The target is the H repeat-associated yhhI domain protein from Gammaproteobacteria.

Target sequence: MELKKLMEHISVIPDYRQAWNVEHKLSDILLLTICAVISGAEGWEDIEDFGETHLDFLKQYGDFENGIPVHDTIARVVSQGKIT

Starting antibody Fv, with the heavy chain (HC) and light chain (LC) each numbered sequentially: VH: QVQLVQSGAEVKKPGASVKVSCKAFGYTFTTHLMHWVRQAPGQGLEWVGWIKTLKGNANYAQKFQGRVTMTRDTSISTAYMELSRLRSDDTAVYYCARDGGEASALDIWGQGTMVTVSS VL: DIQMTQSPSSVSASVGDRVTIACRASESIRRYLNWYQQRPGKAPQLLIYAASKLQSGVPSRFSGSGSGTDFTLTINSLQPEDFATYYCQQGRSSPYTFGGGTKLEIK

Folding the sequences together gives this model.
């Protein structure tokens, strides 16, 4: 895989948010969300928990030096970002 | 057995550089970030930085910006930290430590490399 | 930078005692708090991660608690091998700062 390829594909998705108030890039939030859902996460709290327990892996592929975003942030960003 | 084995002690003069190595055993080297932490004699622990062992990019504490370079060689499962323009207050034991992931906890530590800077 | 304040700086206690060490962060680090033990002349070893999770192989007499800014390491029924220096560390954001350490002297 393919994770490098996944990052290449999701990195071209424009981040709609204002850069001045963004702790985590849209591509990093999408990486977290996609990996968690593939691993069986069922809801935003599960996605956050997946991120906390797989932080070593996520840090290799994304910018997670400030930890994992809280589930409310994940939900808000993914809901507003609409992925086609 | 998971372990990190570091290169031996170094004695350097002020203005020189030192390069410490850290070889990983017992796990896939590219699955965990590697951190470097130092400890001056009789003092506490000081974080120096980390390197992404897969991609090779690094992040350093501001105190060391411009003097430290972290690299790795994935073919021999080895991380390196080079510190330049050494001064006497760089005298310390330098540890490599594996990022265990959760809470960015450092779950495996090397034995440490004493670097002594004296004139 | 997140400052980690550890107290006390040293403590003297007897075998069998309960010892409590405190760590305070200058801002919330949620549960990203780790505890290490360093015996004289040795590398640090991870004891507790994510505030309260016990690292594999660590005796159950060690426990951690707290969230946000205030954290505690507790050693129940102190043993002679627990003579060491203890450090907290935040794993929330770079630079991953350590507390100043607590030297535990047994006597």
């Amino acid at each position: 895989m393919e994770l490098k390829k996944l990052m290449e594909h999701i990195s071209v998705i424009p981040d709609y948010r204002q850069a001045w108030n963004v702790e985590h890039k849209l591509s990093d939030i999408l990486l977290l969300t996609i990996c968690a859902v593939i691993s069986g996460a069922e809801g935003w709290e599960d996605i956050e928990d997946f991120g906390e327990t797989h932080l070593d892996f996520l840090k290799q592929y994304g910018d997670f030096e400030n930890g994992i975003p809280v589930h409310d942030t994940i939900a808000r960003v993914v809901s507003q970002g609409k992925i086609t | 057995q998971v372990q990190l084995v570091q290169s031996g002690a170094e004695v350097k003069k002020p203005g020189a550089s030192v390069k410490v190595s850290c070889k990983a055993f017992g796990y896939t080297f590219t699955t965990h970030l590697m951190h470097w932490v130092r400890q001056a004699p009789g003092q506490g622990l000081e974080w120096v930085g980390w390197i992404k062992t897969l991609k090779g990019n690094a992040n350093y504490a501001q105190k060391f910006q411009g003097r430290v370079t972290m690299t790795r060689d994935t073919s021999i499962s080895t991380a390196y930290m080079e510190l330049s323009r050494l001064r006497s207050d760089d005298t310390a034991v330098y540890y490599c430590a594996r990022d265990g992931g959760e809470a960015s906890a450092l779950d495996i530590w090397g034995q440490g490399t004493m670097v002594t800077v004296s004139s | 930078d997140i400052q980690m304040t550890q107290s006390p700086s040293s403590v003297s206690a007897s075998v069998g005692d309960r010892v409590t060490i405190a760590c305070r962060a200058s801002e919330s680090i949620r549960r990203y708090l780790n505890w290490y033990q360093q015996r004289p002349g040795k590398a640090p070893q991870l004891l507790i991660y994510a505030a309260s999770k016990l690292q594999s192989g660590v005796p159950s007499r060690f426990s951690g608690s707290g969230s946000g800014t205030d954290f505690t390491l507790t050693i129940n029924s102190l043993q002679p091998e627990d003579f060491a220096t203890y450090y907290c560390q935040q794993g929330r954001s770079s630079p991953y700062t350590f507390g100043g350490g607590t030297k535990l002297e047994i006597k």

All the structures and binding changes described here are computational predictions, not experimental observations.

The first mutant puts LC R92Y into CDR-L3, and it ranks lower than the starting design. A flexible, positively charged side chain gives way to a neutral aromatic one, but neither antibody can be placed reliably on the target, so there are no contacts to explain the drop. The starting design remains the template.

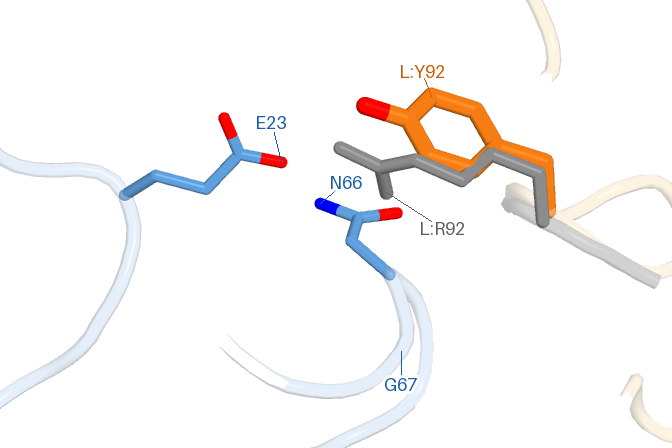
LC R92Y with target E23, N66 and G67, showing the old side chain in gray, the new one in orange and target residues in blue. The close-ups each come from a single predicted structure, whose polar contacts are dashed; the description keeps to bonds found in a majority of the models.

With HC G101R, in CDR-H3, computed binding goes up. The antibody now settles into a defined pose, although the arginine only grazes target D56. So slight a contact hardly explains the gain, and it may be that replacing a flexible glycine helps the loop hold a useful shape. This mutant becomes the template.

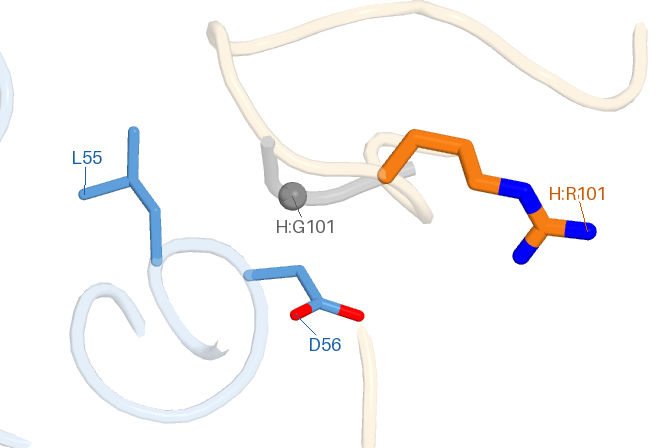
HC G101R beside target L55 and D56.

HC S104L, further along the same loop, is predicted to destabilize the complex severely. The serine hydrogen-bonds to target K59, whereas with leucine there is no longer a dependable pose. Leucine cannot make that bond and takes more room, which suggests that the site suits a small polar group. The serine stays.

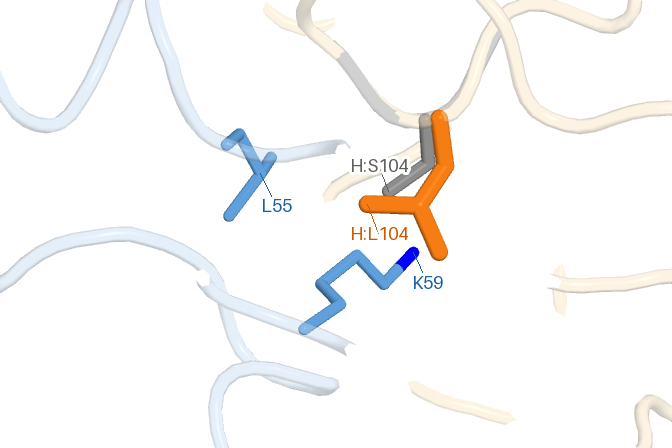
HC S104L laid onto the template's pose, with target L55 and K59.

The CDR-H1 mutation HC H32S leaves computed binding about where it was. Both residues hydrogen-bond to target Q60 through their backbone, which is probably why the side chain matters little. Elsewhere, HC R101 gains a main-chain hydrogen bond with target L55, and LC S93 loses its packing against target N66. The template keeps its histidine.

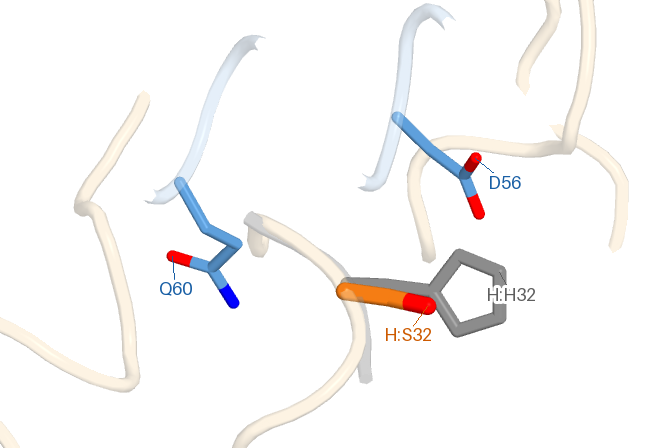
HC H32S near target D56 and Q60.

The next mutant combines HC L33G in CDR-H1 with HC D99E in CDR-H3, and it ranks higher. HC L33 rests against target K59 and Q60, while the glycine only brushes Q60. The glutamate, one methylene longer than aspartate, keeps the salt bridge to target K59 and now packs against that lysine too.

Around them, HC W50 comes to lie against target K59, HC K55 meets target Y61, and HC R101 gains a main-chain bond with target L55. Some packing against target E52, E65 and N66 is lost. Removing the leucine may let its neighbours close around the target lysine, but neither mutation can be credited alone. Both enter the template.

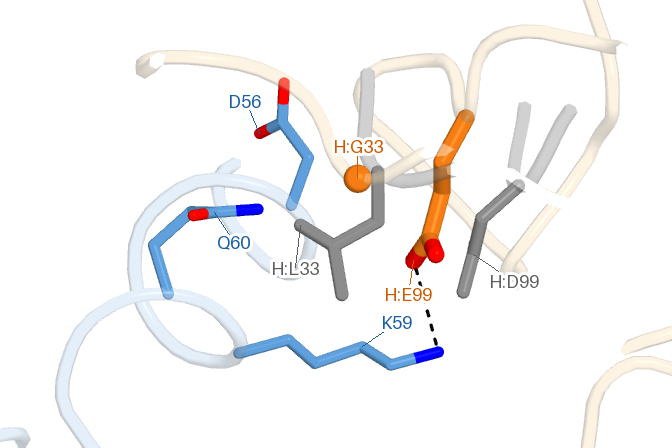
HC L33G and HC D99E with target D56, K59 and Q60.

Pairing LC R30D in CDR-L1 with LC R92H sends computed binding sharply down. In the template, LC R30 forms salt bridges with target E48 and E52, and LC R92 with target E23. They also hydrogen-bond to the target backbone at I68 and N66, respectively. The new aspartate scarcely reaches target E52, and the pose shifts, bringing the histidine against target E52, L55 and K59.

In that arrangement HC K52 loses its hold on target G62 and D63, HC W50 leaves target K59, and HC E102 sits near the like-charged target D56. Taking positive charge away from an acidic surface is a plausible cause, though each mutation's share is unknown. Both arginines stay.

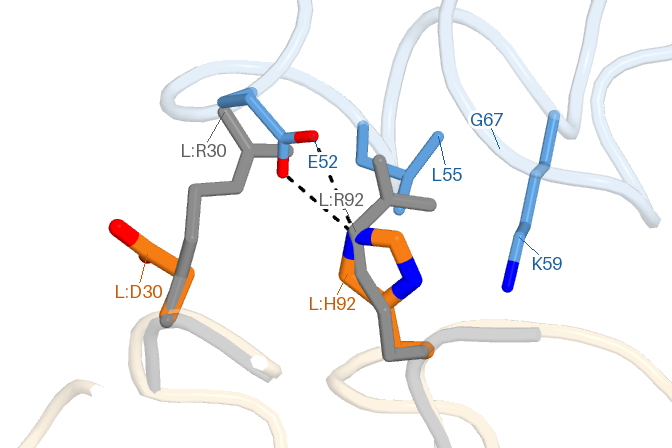
LC R30D and LC R92H with target E52, L55, K59 and G67, the template laid onto the mutant's pose.

LC S94L, in CDR-L3, is predicted to stabilize the complex. Where the serine only skims target E65 and N66, the leucine packs against E65 and hydrogen-bonds to N66 through its backbone. Glutamate has an aliphatic stem beneath its charge, and leucine may be better able to cover it. LC S93 also trades its hydrogen bond to target N66 for packing, and HC K52 settles against target Q60. The leucine is carried forward.

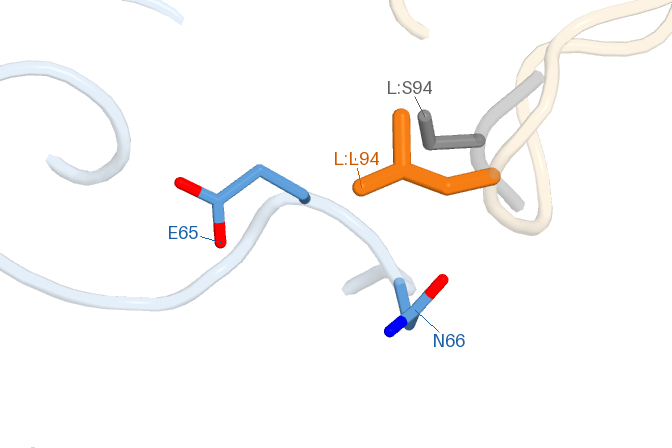
LC S94L alongside target E65 and N66.

Back in CDR-H1, HC G33S ranks lower. The glycine makes only glancing contact with target Q60, while the serine adds a backbone hydrogen bond to target D56. HC L54 gains a backbone bond to target Q60, and HC E99 packs against target D56. These additions do not explain the decline. Perhaps the position benefits from glycine's small size or backbone freedom, and the template retains it.

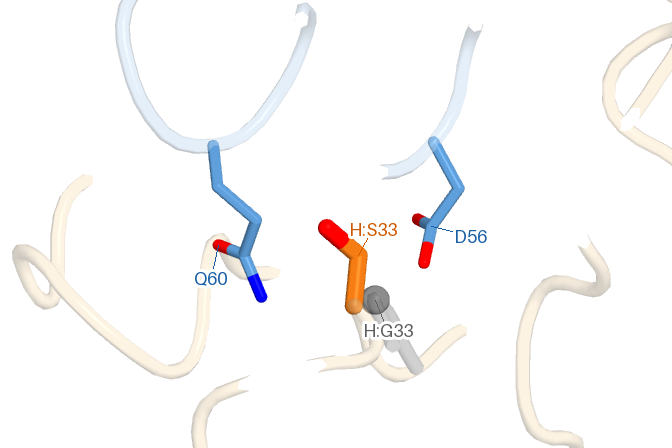
HC G33S with target D56 and Q60.

With LC Y96W in CDR-L3, computed binding goes down steeply. The tyrosine hydrogen-bonds to target K59 and to the backbone of target E65, and tryptophan hardly engages either. HC T30, K52 and T53 also lose contacts with target Q60, although HC L54 gains a backbone bond there. The missing hydroxyl and larger ring seem to disturb the fit well beyond this position, so the tyrosine is kept.

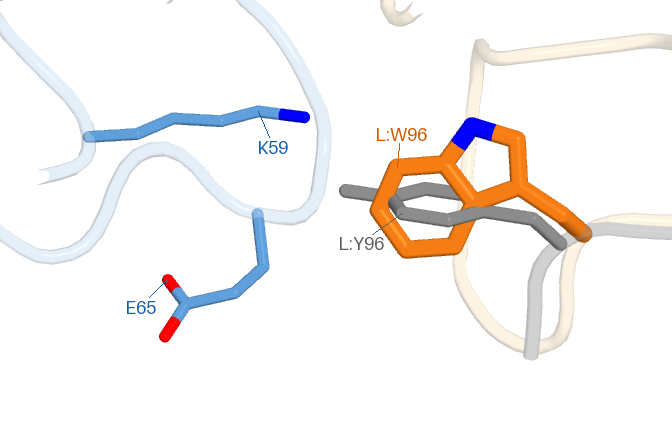
LC Y96W next to target K59 and E65.

HC K55N, in CDR-H2, ranks about level with the template. The lysine lies against target Y61 and hydrogen-bonds to its backbone, whereas the shorter asparagine just brushes target Q60. Those lysine contacts apparently add little, perhaps because ordering a long, flexible side chain costs about what they return. The mutation is not adopted.

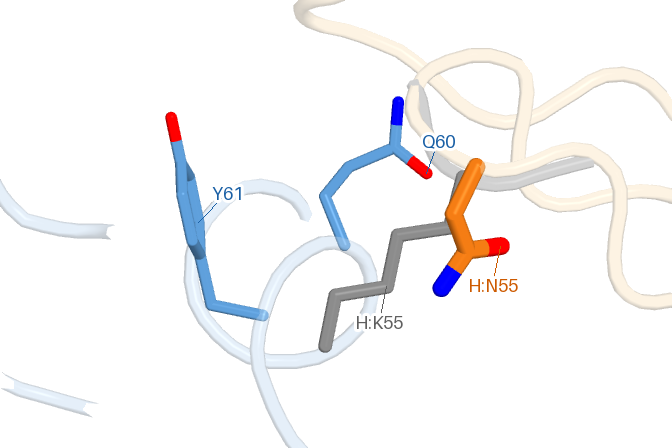
HC K55N by target Q60 and Y61.

Making HC R101T and LC R92K together leaves computed binding essentially unchanged. The threonine loses the arginine's hydrogen bond to the backbone of target T53, but preserves the main-chain bonds with target L55 and D56 and the packing against D56. This suggests that HC 101 works largely through its backbone.

The lysine gives up the salt bridge to target E23, keeps the bond to the backbone of target N66 and adds a main-chain bond with target G67, while LC S93 stops packing against N66. Gains and losses could be cancelling, and the template stays as it is.

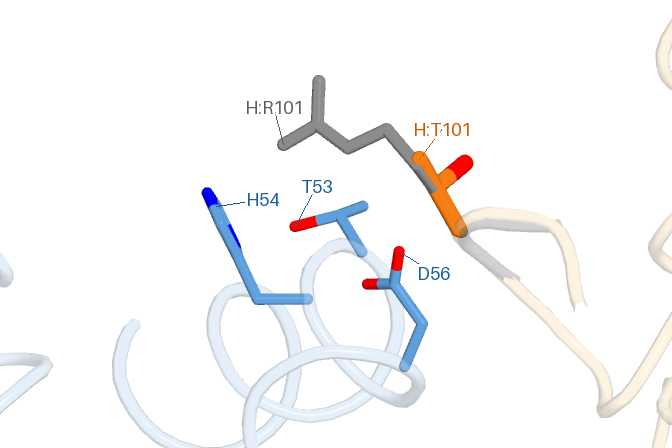
HC R101T with target T53, H54 and D56.

HC M34I, in CDR-H1, is predicted neither to stabilize nor to destabilize the complex appreciably. Neither hydrophobic side chain makes lasting contact with the target. A backbone hydrogen bond appears between HC L54 and target Q60 without evident benefit, and the methionine remains.

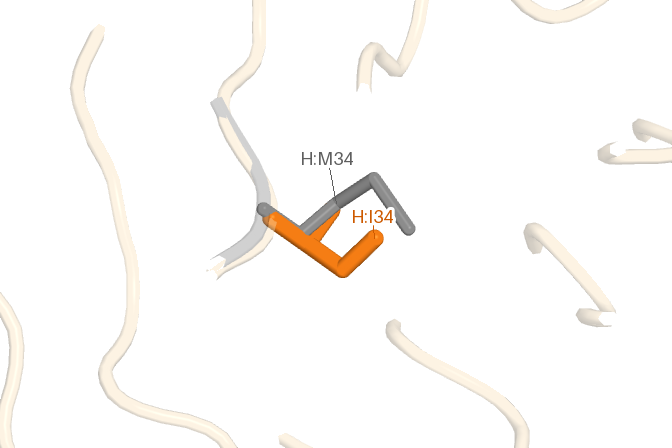
HC M34I, with no target residue close enough to be drawn.

In CDR-H3, HC G100D ranks far lower. The glycine sits just within reach of target D56, and the aspartate mutant has no reliable pose to inspect. A carboxylate here could repel D56, or any side chain might crowd or reshape the loop. The template keeps the glycine.

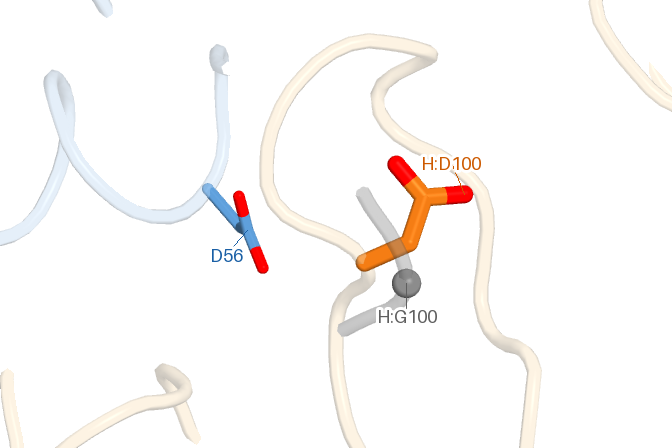
HC G100D superimposed on the template's pose, with target D56.

Computed binding goes down a long way with HC A103H, in the same loop. The alanine lightly touches target L55. The histidine instead packs against target E52, and LC Y32 loses its packing against target L55. The larger ring may be disrupting that hydrophobic contact in exchange for a less useful one. The alanine is retained.

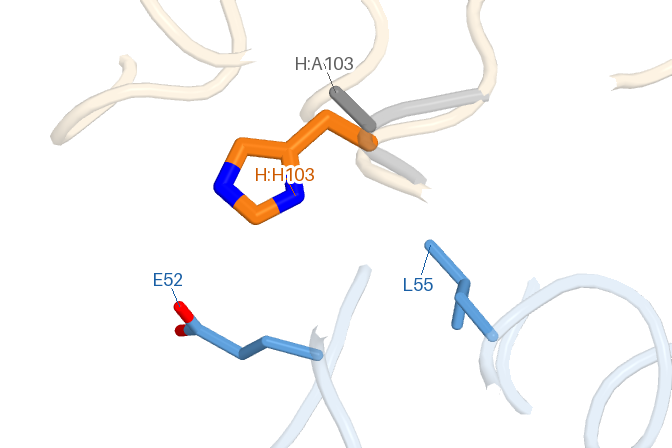
HC A103H near target E52 and L55.

Restoring the starting residues with HC E99D and HC R101G is predicted to destabilize the complex greatly. The aspartate still forms a salt bridge with target K59 but no longer packs against it. The glycine loses the hydrogen bonds to target T53, L55 and D56, and merely grazes the latter two.

HC H32 gains packing against target D56, but HC K52 and LC Y32 lose theirs against target Q60 and L55, respectively. The result agrees with the earlier gains in this loop without showing which reversal costs more. Neither is kept.

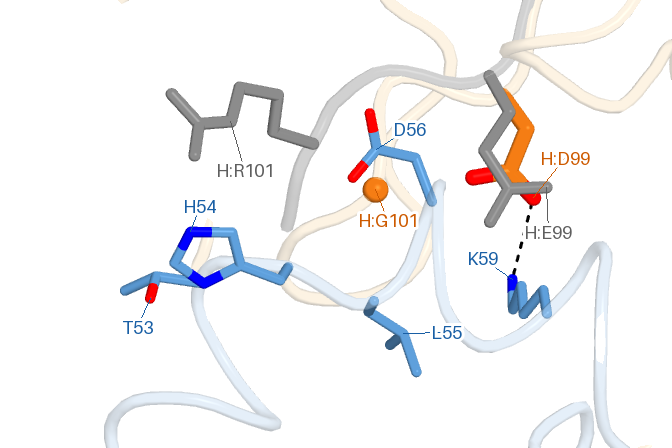
HC E99D and HC R101G with target T53, H54, L55, D56 and K59.

The CDR-L1 double mutant LC R30F and LC Y32H ranks much lower. In the template, the arginine pairs with target E48 and E52, while the tyrosine hydrogen-bonds to E52 and lies across target E52, L55 and G67. Both also bond to the backbone of target I68. The mutant cannot be placed with confidence. Loss of the positive charge, the tyrosine's reach or both could be responsible, and the template is unchanged.

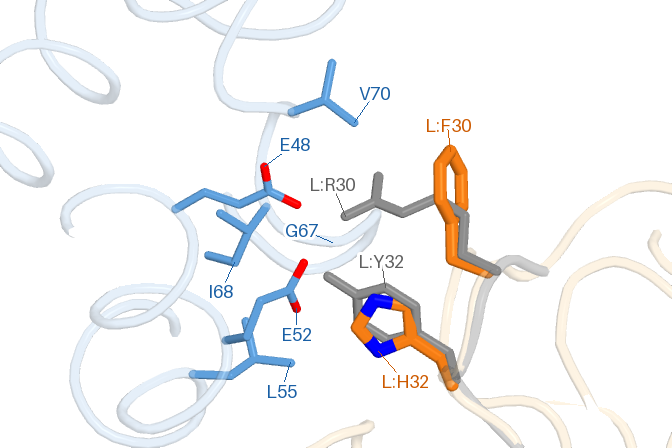
LC R30F and LC Y32H laid onto the template's pose, with target E48, E52, L55, G67, I68 and V70.

HC S104D takes computed binding markedly down. The serine's hydrogen bond to target K59 becomes a salt bridge with added packing, and at target Q60, HC L54 gains a backbone bond while HC K52 loses its packing. The contacts do not account for so large a fall. Since HC E99 already pairs with that lysine, burying another carboxylate may cost more than it returns. Taken with the leucine result, it may also be that little more than a serine fits, and the serine stays.

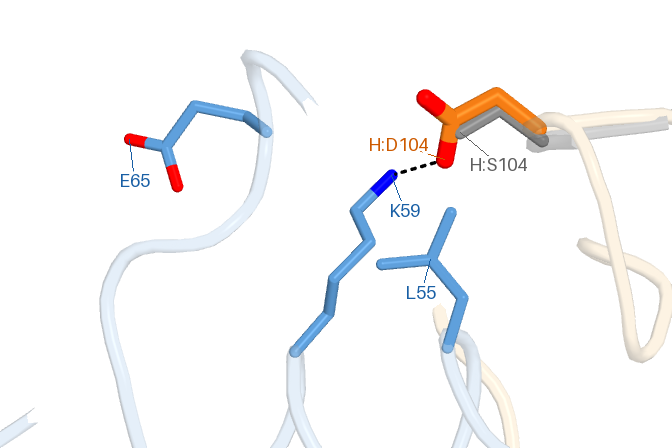
HC S104D among target L55, K59 and E65.

HC E99Q is predicted to destabilize the complex strongly. Glutamine is nearly the same size as glutamate, still packs against target K59 and even adds packing against target D56, but a neutral hydrogen bond replaces the salt bridge. HC K52 also loses its bond to the backbone of target K59 and its packing against target Q60. With shape so well preserved, charge is the likely difference. The glutamate is kept.

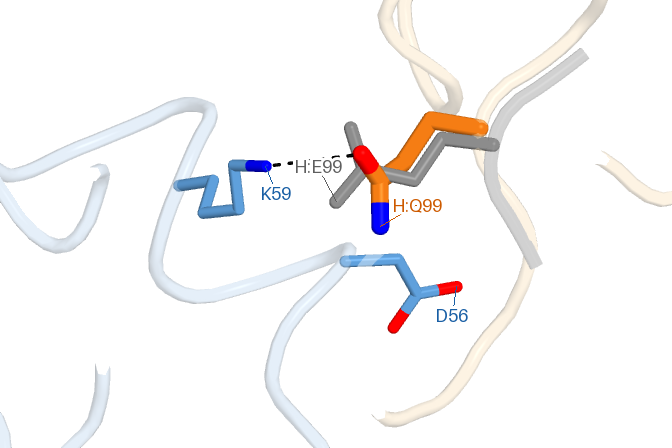
HC E99Q beside target D56 and K59.

The best design is therefore the template carrying HC L33G, HC D99E, HC G101R and LC S94L. It ranks far higher than the starting antibody, and its interface is predicted with moderate confidence.

Final sequence: VH: QVQLVQSGAEVKKPGASVKVSCKAFGYTFTTHGMHWVRQAPGQGLEWVGWIKTLKGNANYAQKFQGRVTMTRDTSISTAYMELSRLRSDDTAVYYCAREGREASALDIWGQGTMVTVSS VL: DIQMTQSPSSVSASVGDRVTIACRASESIRRYLNWYQQRPGKAPQLLIYAASKLQSGVPSRFSGSGSGTDFTLTINSLQPEDFATYYCQQGRSLPYTFGGGTKLEIK

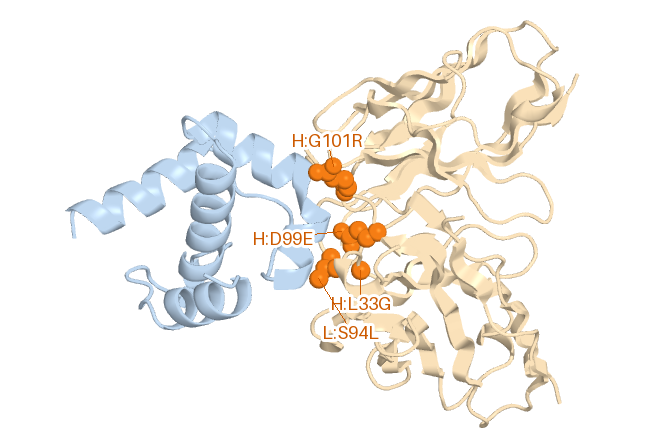
The whole final complex, with the target in pale blue, the antibody in pale orange and the side chains that differ from the start as orange spheres.

What the predictions favor most clearly is a closely fitted site around target K59. It takes a negatively charged glutamate at HC 99 and hydroxyls from HC S104 and LC Y96, with HC W50 packed alongside. Nearby, glycine is the preferred residue among those tried at HC 33 and HC 100, as is alanine at HC 103. HC 101 needs to make main-chain bonds with target L55 and D56, which arginine and threonine both manage.

Around that centre, the modelled interface meets the target's acids with positive side chains: LC R30 at E48 and E52, HC K52 at D63 and E65, and LC R92 at E23, although lysine appears tolerable at LC 92 even without that bridge. Packing comes from LC Y32 over target L55 and a leucine at LC 94 against target E65. HC 32, 34 and 55 accept the substitutions tried.

The predictions argue against adding bulk at HC 100, 103 or 104, neutralizing HC 99, exchanging LC Y96 for tryptophan, or making combined changes that remove the charge of LC R30. They also disfavor an extra acid at HC 100 or 104, even where it forms a new salt bridge.